Designing a minibinder for a LuxR family regulator

The starting design is a minibinder modelled against a LuxR family transcriptional regulator from Enterobacteriaceae, possibly just one domain of it.

Target: MQVIMFDRQSIFIHGMKISLQQRIPGVSIQSVCQTEELWQKVESAPDALVMLDGGLDAEFCREVLQKTARLFPEVRIIITAMEGSQRWLHEMMQFNVQAVVPRDSDAETFALALKYCLSRDDVFTGGLVKFNGGWRLAI

Starting design: MTLEELLAKMSPEQREAFLRVIEEAKRHDGPNLLRFRRIGAPPSNPFYVRLPPNFEPEDLRRAARFILENGLILGGVIPLPPDEQ

Predicted structure:
């Protein structure tokens, strides 16, 4: 299970990464702070889960979500958010976003959101087909 | 496990919340965010998970199983606009 954390605050990333690895056995968590690195990691793990910092610039978030939906349809996204307008939330949720976690949540809450998105019987075959449009069914 | 079997294993409080929230989600023509929270923890730490429009029994079983396995309860929904094609 591959998780890629994209966040601009290195202290948050480091502390949360350690906490999540302790709570989710067998998870591989990598962190990035640049889009080029994100794309390189997603290319090598096209079914990864991306935790995207929703506090980033709105245009940047939209670009990441659009490219992911177009080029990496198996990638699942969790957004971490402080407090967004309802319009912002609605815009982001038009893409392949599986969960939203308040950024000030404790590690247990982040872990639960991750666990929900990572572990399923056959969940991968159903939900991602809709977001992909072009993804062939893994029947 | 069937959804009925999962619901039977829930506490009355968990089951009532689940059924009420899912009924509310059915009224909305579009996707919803389901609000999850931990039982026995401060209510200030929810998380939200996408429930697609026209959700299927599998979507409900997934949520119900997760609720049971992790001691959670549904707290409500946030309706989202319909997906664009």
């Amino acid at each position: 299970m591959q998780v890629i954390m994209f966040d601009r605050q290195s202290i948050f990333i480091h502390g949360m990464k350690i906490s999540l690895q302790q709570r989710i056995p067998g998870v591989s968590i990598q962190s990035v702070c640049q889009t080029e690195e994100l794309w390189q990691k997603v290319e090598s793990a096209p079914d990864a889960l991306v935790m995207l910092d929703g506090g980033l610039d709105a245009e940047f978030c939209r670009e990441v979500l659009q490219k992911t939906a177009r080029l990496f349809p198996e990638v699942r996204i969790i957004i971490t958010a402080m407090e967004g307008s309802q319009r912002w939330l609605h815009e982001m949720m038009q893409f392949n976003v599986q969960a939203v976690v308040p950024r000030d949540s404790d590690a247990e809450t982040f872990a639960l959101a991750l666990k929900y998105c990572l572990s399923r019987d056959d969940v991968f075959t159903g939900g991602l087909v809709k977001f992909n449009g072009g993804w062939r069914l893994a029947i | 496990m069937t959804l009925e079997e999962l619901l039977a294993k829930m506490s009355p409080e968990q089951r009532e919340a689940f059924l009420r929230v899912i009924e509310e989600a059915k009224r909305h023509d579009g996707p919803n965010l389901l609000r999850f929270r931990r039982i026995g923890a401060p209510p200030s730490n929810p998380f939200y998970v996408r429930l697609p429009p026209n959700f299927e029994p599998e979507d409900l079983r997934r949520a119900a199983r997760f609720i049971l396995e992790n001691g959670l309860i549904l707290g409500g929904v946030i309706p989202l606009p319909p997906d664009e094609q």

The binder's second strand pairs with the target's backbone at Q98 and V100. Its first strand and third helix help cover the target helix bearing L112 and Y116, while a loop reaches target H90 and M93. Nothing was assayed: all structures and effects on binding are a model's predictions.

Design 1. Problem: Binder N45 hydrogen-bonds to target D106 and T109, F47 rests on T109, L112 and A113, L80 meets M93, and D83 has no steady partner. What do N45S, F47Y, L80M and D83S do? Solution: They bring a large predicted loss, with no reliable pose. Tyrosine's hydroxyl may suit that largely nonpolar patch poorly.

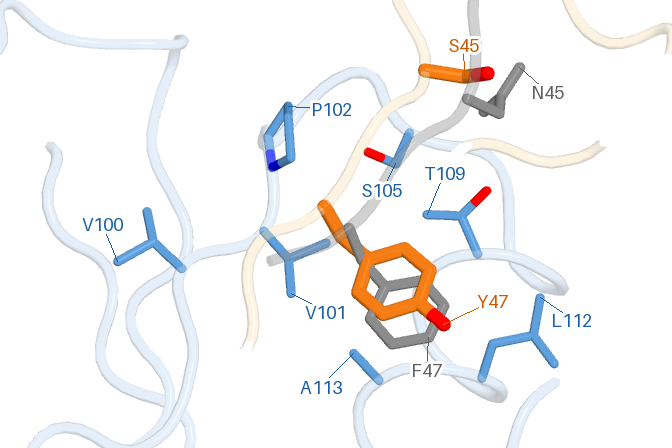
F47Y and N45S near target S105, T109, L112 and A113, with old side chains gray, new ones orange and target residues blue. Here and below, any dashes link polar atoms that lie close in one sampled model; the text counts only contacts that most of the models share.

Design 2. Problem: Binder Y48 lies on target V100, R62 packs against Y116 and R120 and bonds to Y116's backbone, and A63 grazes Y116. How do Y48I, R62K and A63F fare? Solution: They are predicted to weaken binding. The pose shifts; I48 keeps the strand pairing and F63 meets target Y116, but K62 loses arginine's contacts, a plausible cause.

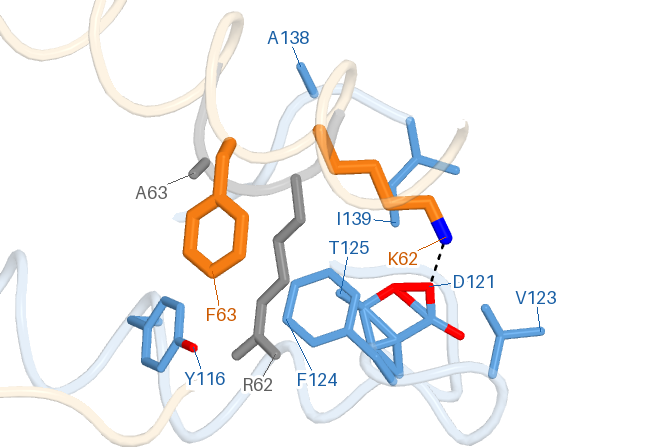
R62K and A63F near target Y116, D121 and V123.

Design 3. Problem: Binder L33 touches target L89 and M93, F47 covers L112 and A113, and D83 and E84 lack steady partners. What follows from L33V, F47Y, D83N and E84P? Solution: The predicted loss is large, and the pose uncertain. F47Y recurs, though the shorter valine could also loosen packing.

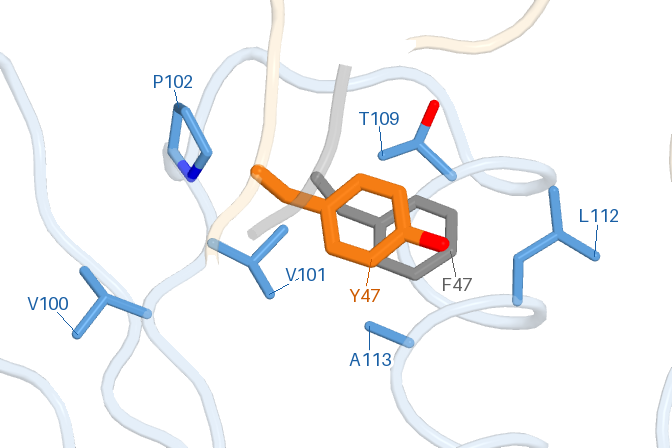
F47Y near target T109, L112 and A113.

Design 4. Problem: Binder F47 sits on target A113, R50 bonds to the backbone at M93 and Q98, and R62 holds Y116. What about F47L, R50K and R62M? Solution: Binding is predicted to weaken greatly, without a dependable pose. Leucine lacks the flat ring and methionine the side-chain hydrogen-bond donors; either could matter.

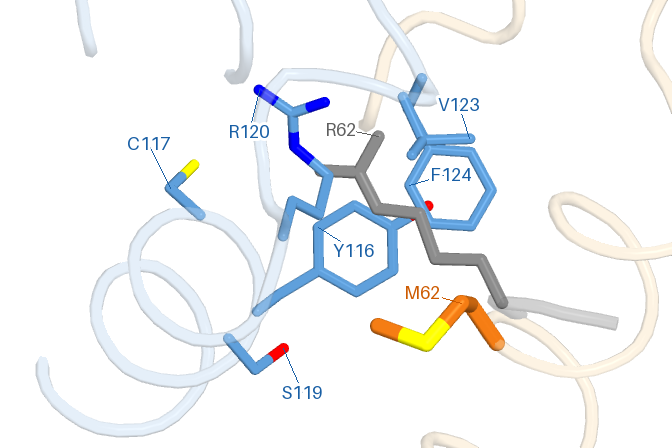
R62M near target Y116, S119 and R120.

Design 5. Problem: Binder F47 contacts target L112, R62 contacts Y116, P81 contacts H90, and P53 has no steady partner. What comes of F47Y, P53Y, R62Q and P81Q? Solution: Another large predicted loss leaves the placement unclear. Suspicion of F47Y grows, although shortening R62 offers a second explanation.

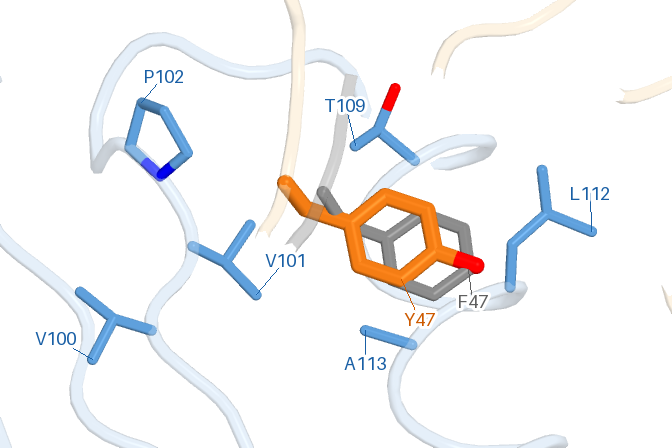
F47Y beside target V100, L112 and A113.

Design 6. Problem: Binder Y48 and R50 pair with the target's strand, F66 covers L112, K115 and Y116, and P79 brushes Q86 and H90. How do Y48I, R50M, F66M and P79S fare? Solution: They are predicted to weaken binding sharply, and no convincing pose emerges. Losing the ring at 66 may contribute.

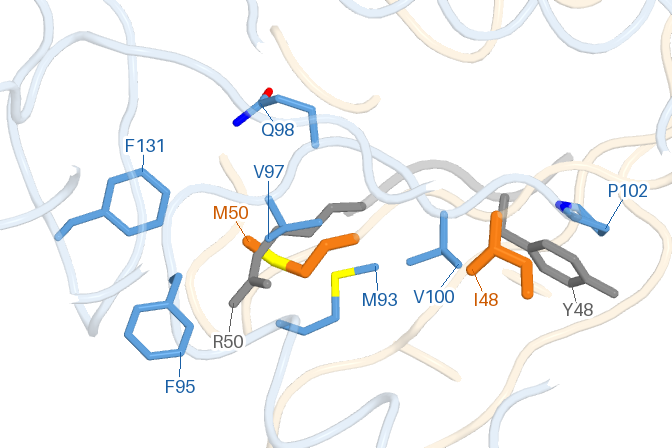
R50M and Y48I near target M93, Q98 and V100.

Design 7. Problem: Binder L33 touches target M93, R38 forms a salt bridge with D106, and F47 covers A113. What do L33N, R38Q and F47M do? Solution: A large loss is predicted, with no trustworthy pose. Removing a charge, a ring and a nonpolar contact together probably loosens several anchors.

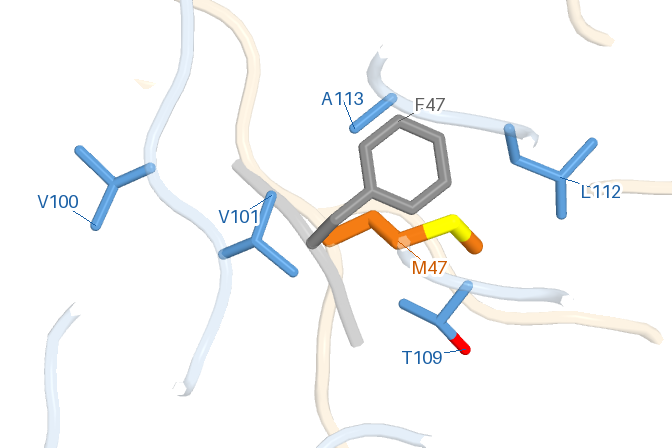
F47M, overlaid on the earlier pose, near target T109, L112 and A113.

Design 8. Problem: Binder R38, F66 and N70 all touch target L112. What happens with R38M, F66L and N70H? Solution: Predicted binding weakens greatly, and the pose is unresolved. Methionine cannot pair with target D106's charge, which may explain part of this.

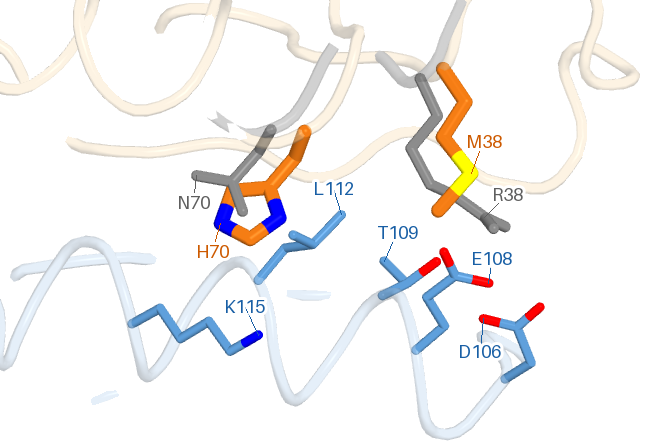
R38M and N70H near target D106, L112 and K115.

Design 9. Problem: Binder R50 meets target M93 and Q98, F66 covers L112, K115 and Y116, and F55 lacks a steady partner. What about R50K, F55P and F66H? Solution: They give a predicted gain, making this the best design so far. K50 retains both hydrogen bonds. H66 still packs on target K115 and Y116 and now bonds to L112's backbone, while R62 adds a bond to S119. A polar ring plausibly suits this spot, though no edit is isolated.

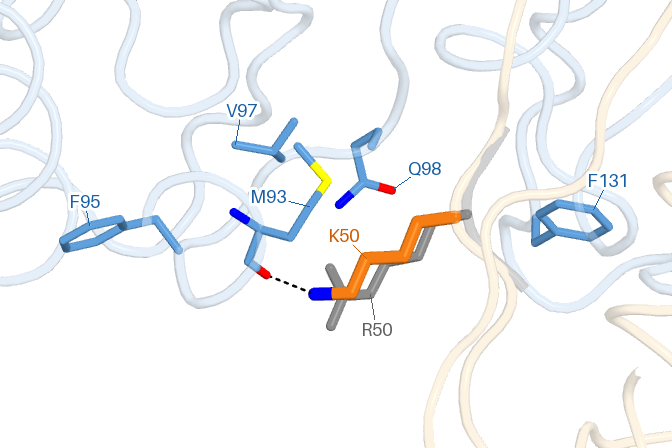
R50K near target M93, V97 and Q98.

Design 10. Problem: Binder P46 grazes target P102, S105 and T109, D59 and A63 graze Y116, and D83 grazes Q94. What follows from P46S, D59E, A63V and D83A? Solution: Binding is predicted to strengthen, and these edits join the best design so far. The larger V63 packs against target Y116, while the other three remain marginal. Binder K50 gains a bond to target V97, and E58 leaves the like-charged D121. Better packing and less repulsion may both help.

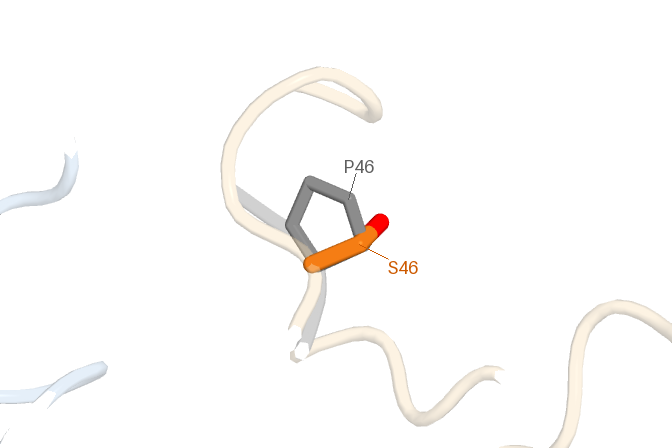
P46S, with no target residue close enough to draw.

Design 11. Problem: Binder E58 touches target F124, while D29 and S44 make no steady contact. How do D29E, S44E and E58K fare? Solution: Predicted binding is about unchanged, and the edits are dropped. None of the new residues holds the target, suggesting that the F124 contact is dispensable.

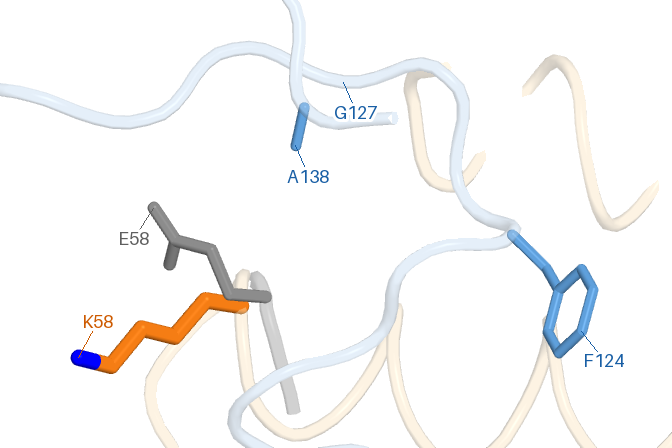
E58K near target F124.

Design 12. Problem: Binder R38 pairs with target D106, P81 rests on H90, and P82 brushes Q94. What do R38Y, P81L and P82Q do? Solution: The result is a predicted loss. In a shifted pose, L81's backbone bonds to target H90, and Y38 still packs on E108 and L112 but forms no salt bridge. Bulk apparently cannot replace that charge.

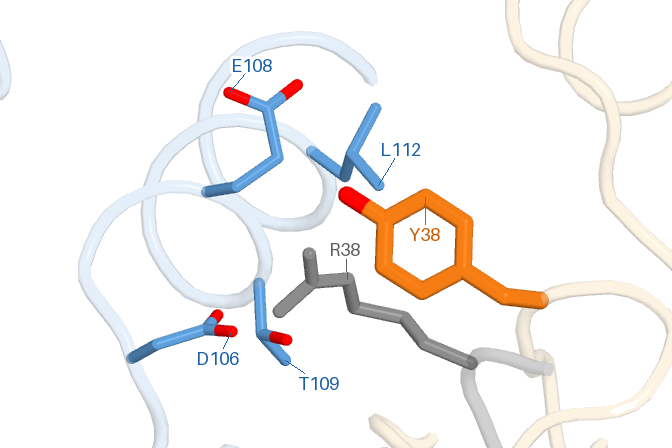
R38Y near target D106, E108 and L112.

Design 13. Problem: Binder F47 covers target A113, Y48 pairs with V100, and R62 and H66 flank Y116. What comes of F47Q, Y48M, R62Q and H66A? Solution: The predicted loss is large, with no credible pose. Much of the cover over the target helix is probably stripped away.

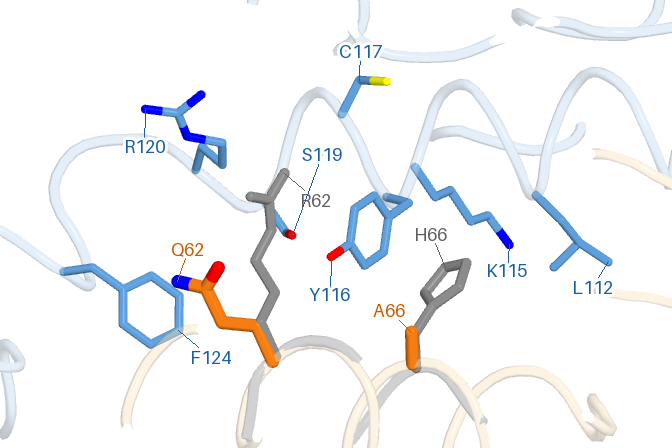
R62Q and H66A, overlaid on the earlier pose, near target L112, Y116 and R120.

Design 14. Problem: Binder L33 and L80 touch target M93, R38 pairs with D106, and N45 now only grazes D106 and T109. What about L33Q, R38A, N45S and L80R? Solution: They are predicted to weaken binding. The binder shifts, with Q33 bonding to target Q86 and R80 meeting H90. These gains seemingly cannot offset A38's loss of all steady contact.

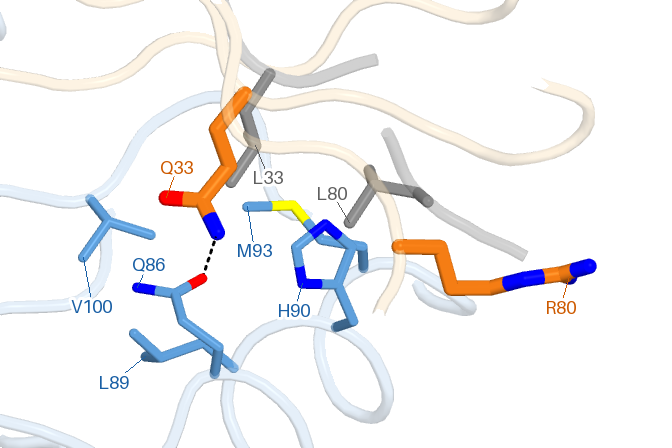
L33Q and L80R near target Q86, H90 and M93.

Design 15. Problem: Binder V49, V63 and H66 pack around target Y116, H66 bonds to L112, and S46 skims P102. How do S46P, V49P, V63A and H66F fare? Solution: A loss is predicted. The pose moves; P49 still meets target Y116, but A63 only grazes it, and F66 lacks the hydrogen bond. This fits a benefit from V63 and H66, though proline may also distort the strand.

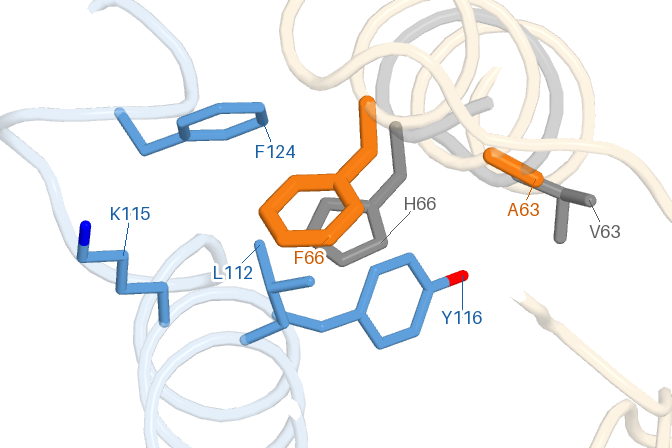
H66F and V63A near target L112, K115 and Y116.

Design 16. Problem: Binder Y48 and K50 pair with the target's strand, K50 also bonds to M93, F95 and V97, P81 touches H90, and E84 bonds to Q94. What follows from Y48I, K50I, P81Q and E84Q? Solution: Predicted binding holds roughly level, so the best design so far stands. Both isoleucines preserve the backbone pairing, but the other listed contacts vanish. In the shifted pose, a salt bridge from binder E59 to target R120 may compensate.

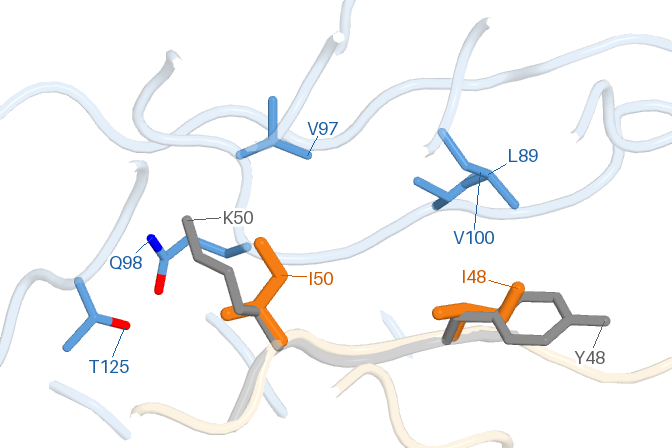
K50I and Y48I near target V97, Q98 and V100, with the old binder laid onto the new pose.

Design 17. Problem: Binder R38 pairs with target D106, V63 meets Y116, P79 brushes H90, and R61 has no steady partner. What do R38T, R61E, V63Y and P79F do? Solution: They bring a predicted loss. The pose shifts, Y63 keeps contact with target Y116, and T38 only skims L112. The missing salt bridge is again a likely cause.

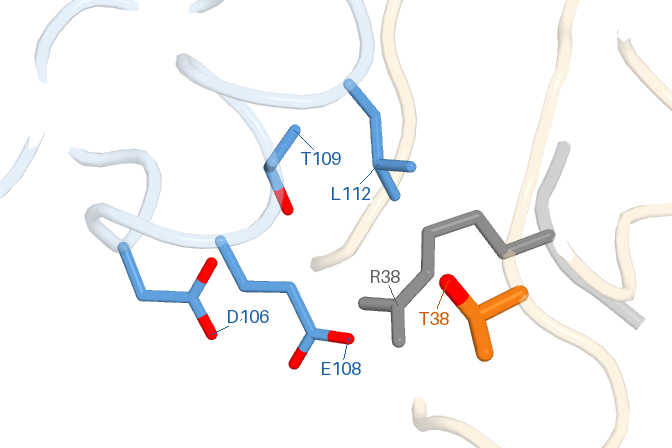
R38T near target D106, E108 and L112.

Design 10 is the best overall, carrying P46S, R50K, F55P, D59E, A63V, F66H and D83A. Its interface is confidently modelled, and it is predicted to bind more strongly than the start.

Final design: MTLEELLAKMSPEQREAFLRVIEEAKRHDGPNLLRFRRIGAPPSNSFYVKLPPNPEPEELRRVARHILENGLILGGVIPLPPAEQ

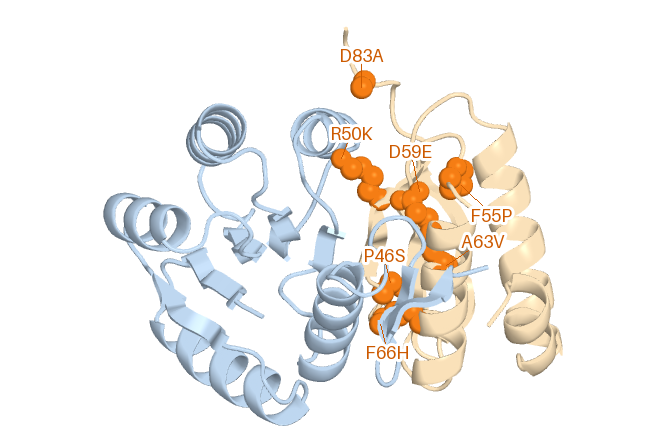
The final complex, with the target pale blue, the binder pale orange and side chains changed from the start as orange spheres.

The predictions favor a binder that pairs with the target's backbone at Q98 and V100 and covers the helix around L112 and Y116. The pairing positions, 48 and 50, can tolerate other side chains. Coverage appears to need phenylalanine at 47 against target T109, L112 and A113, arginine at 38 for D106, and arginine at 62 for Y116 and S119. A compact nonpolar residue at 63 and a hydrogen-bonding ring at 66 accompany the predicted gains. Since edits always came in groups, these assignments remain inferences. The clearest things to avoid are replacing binder F47, R38 or R62: every design that does so is predicted to bind more weakly.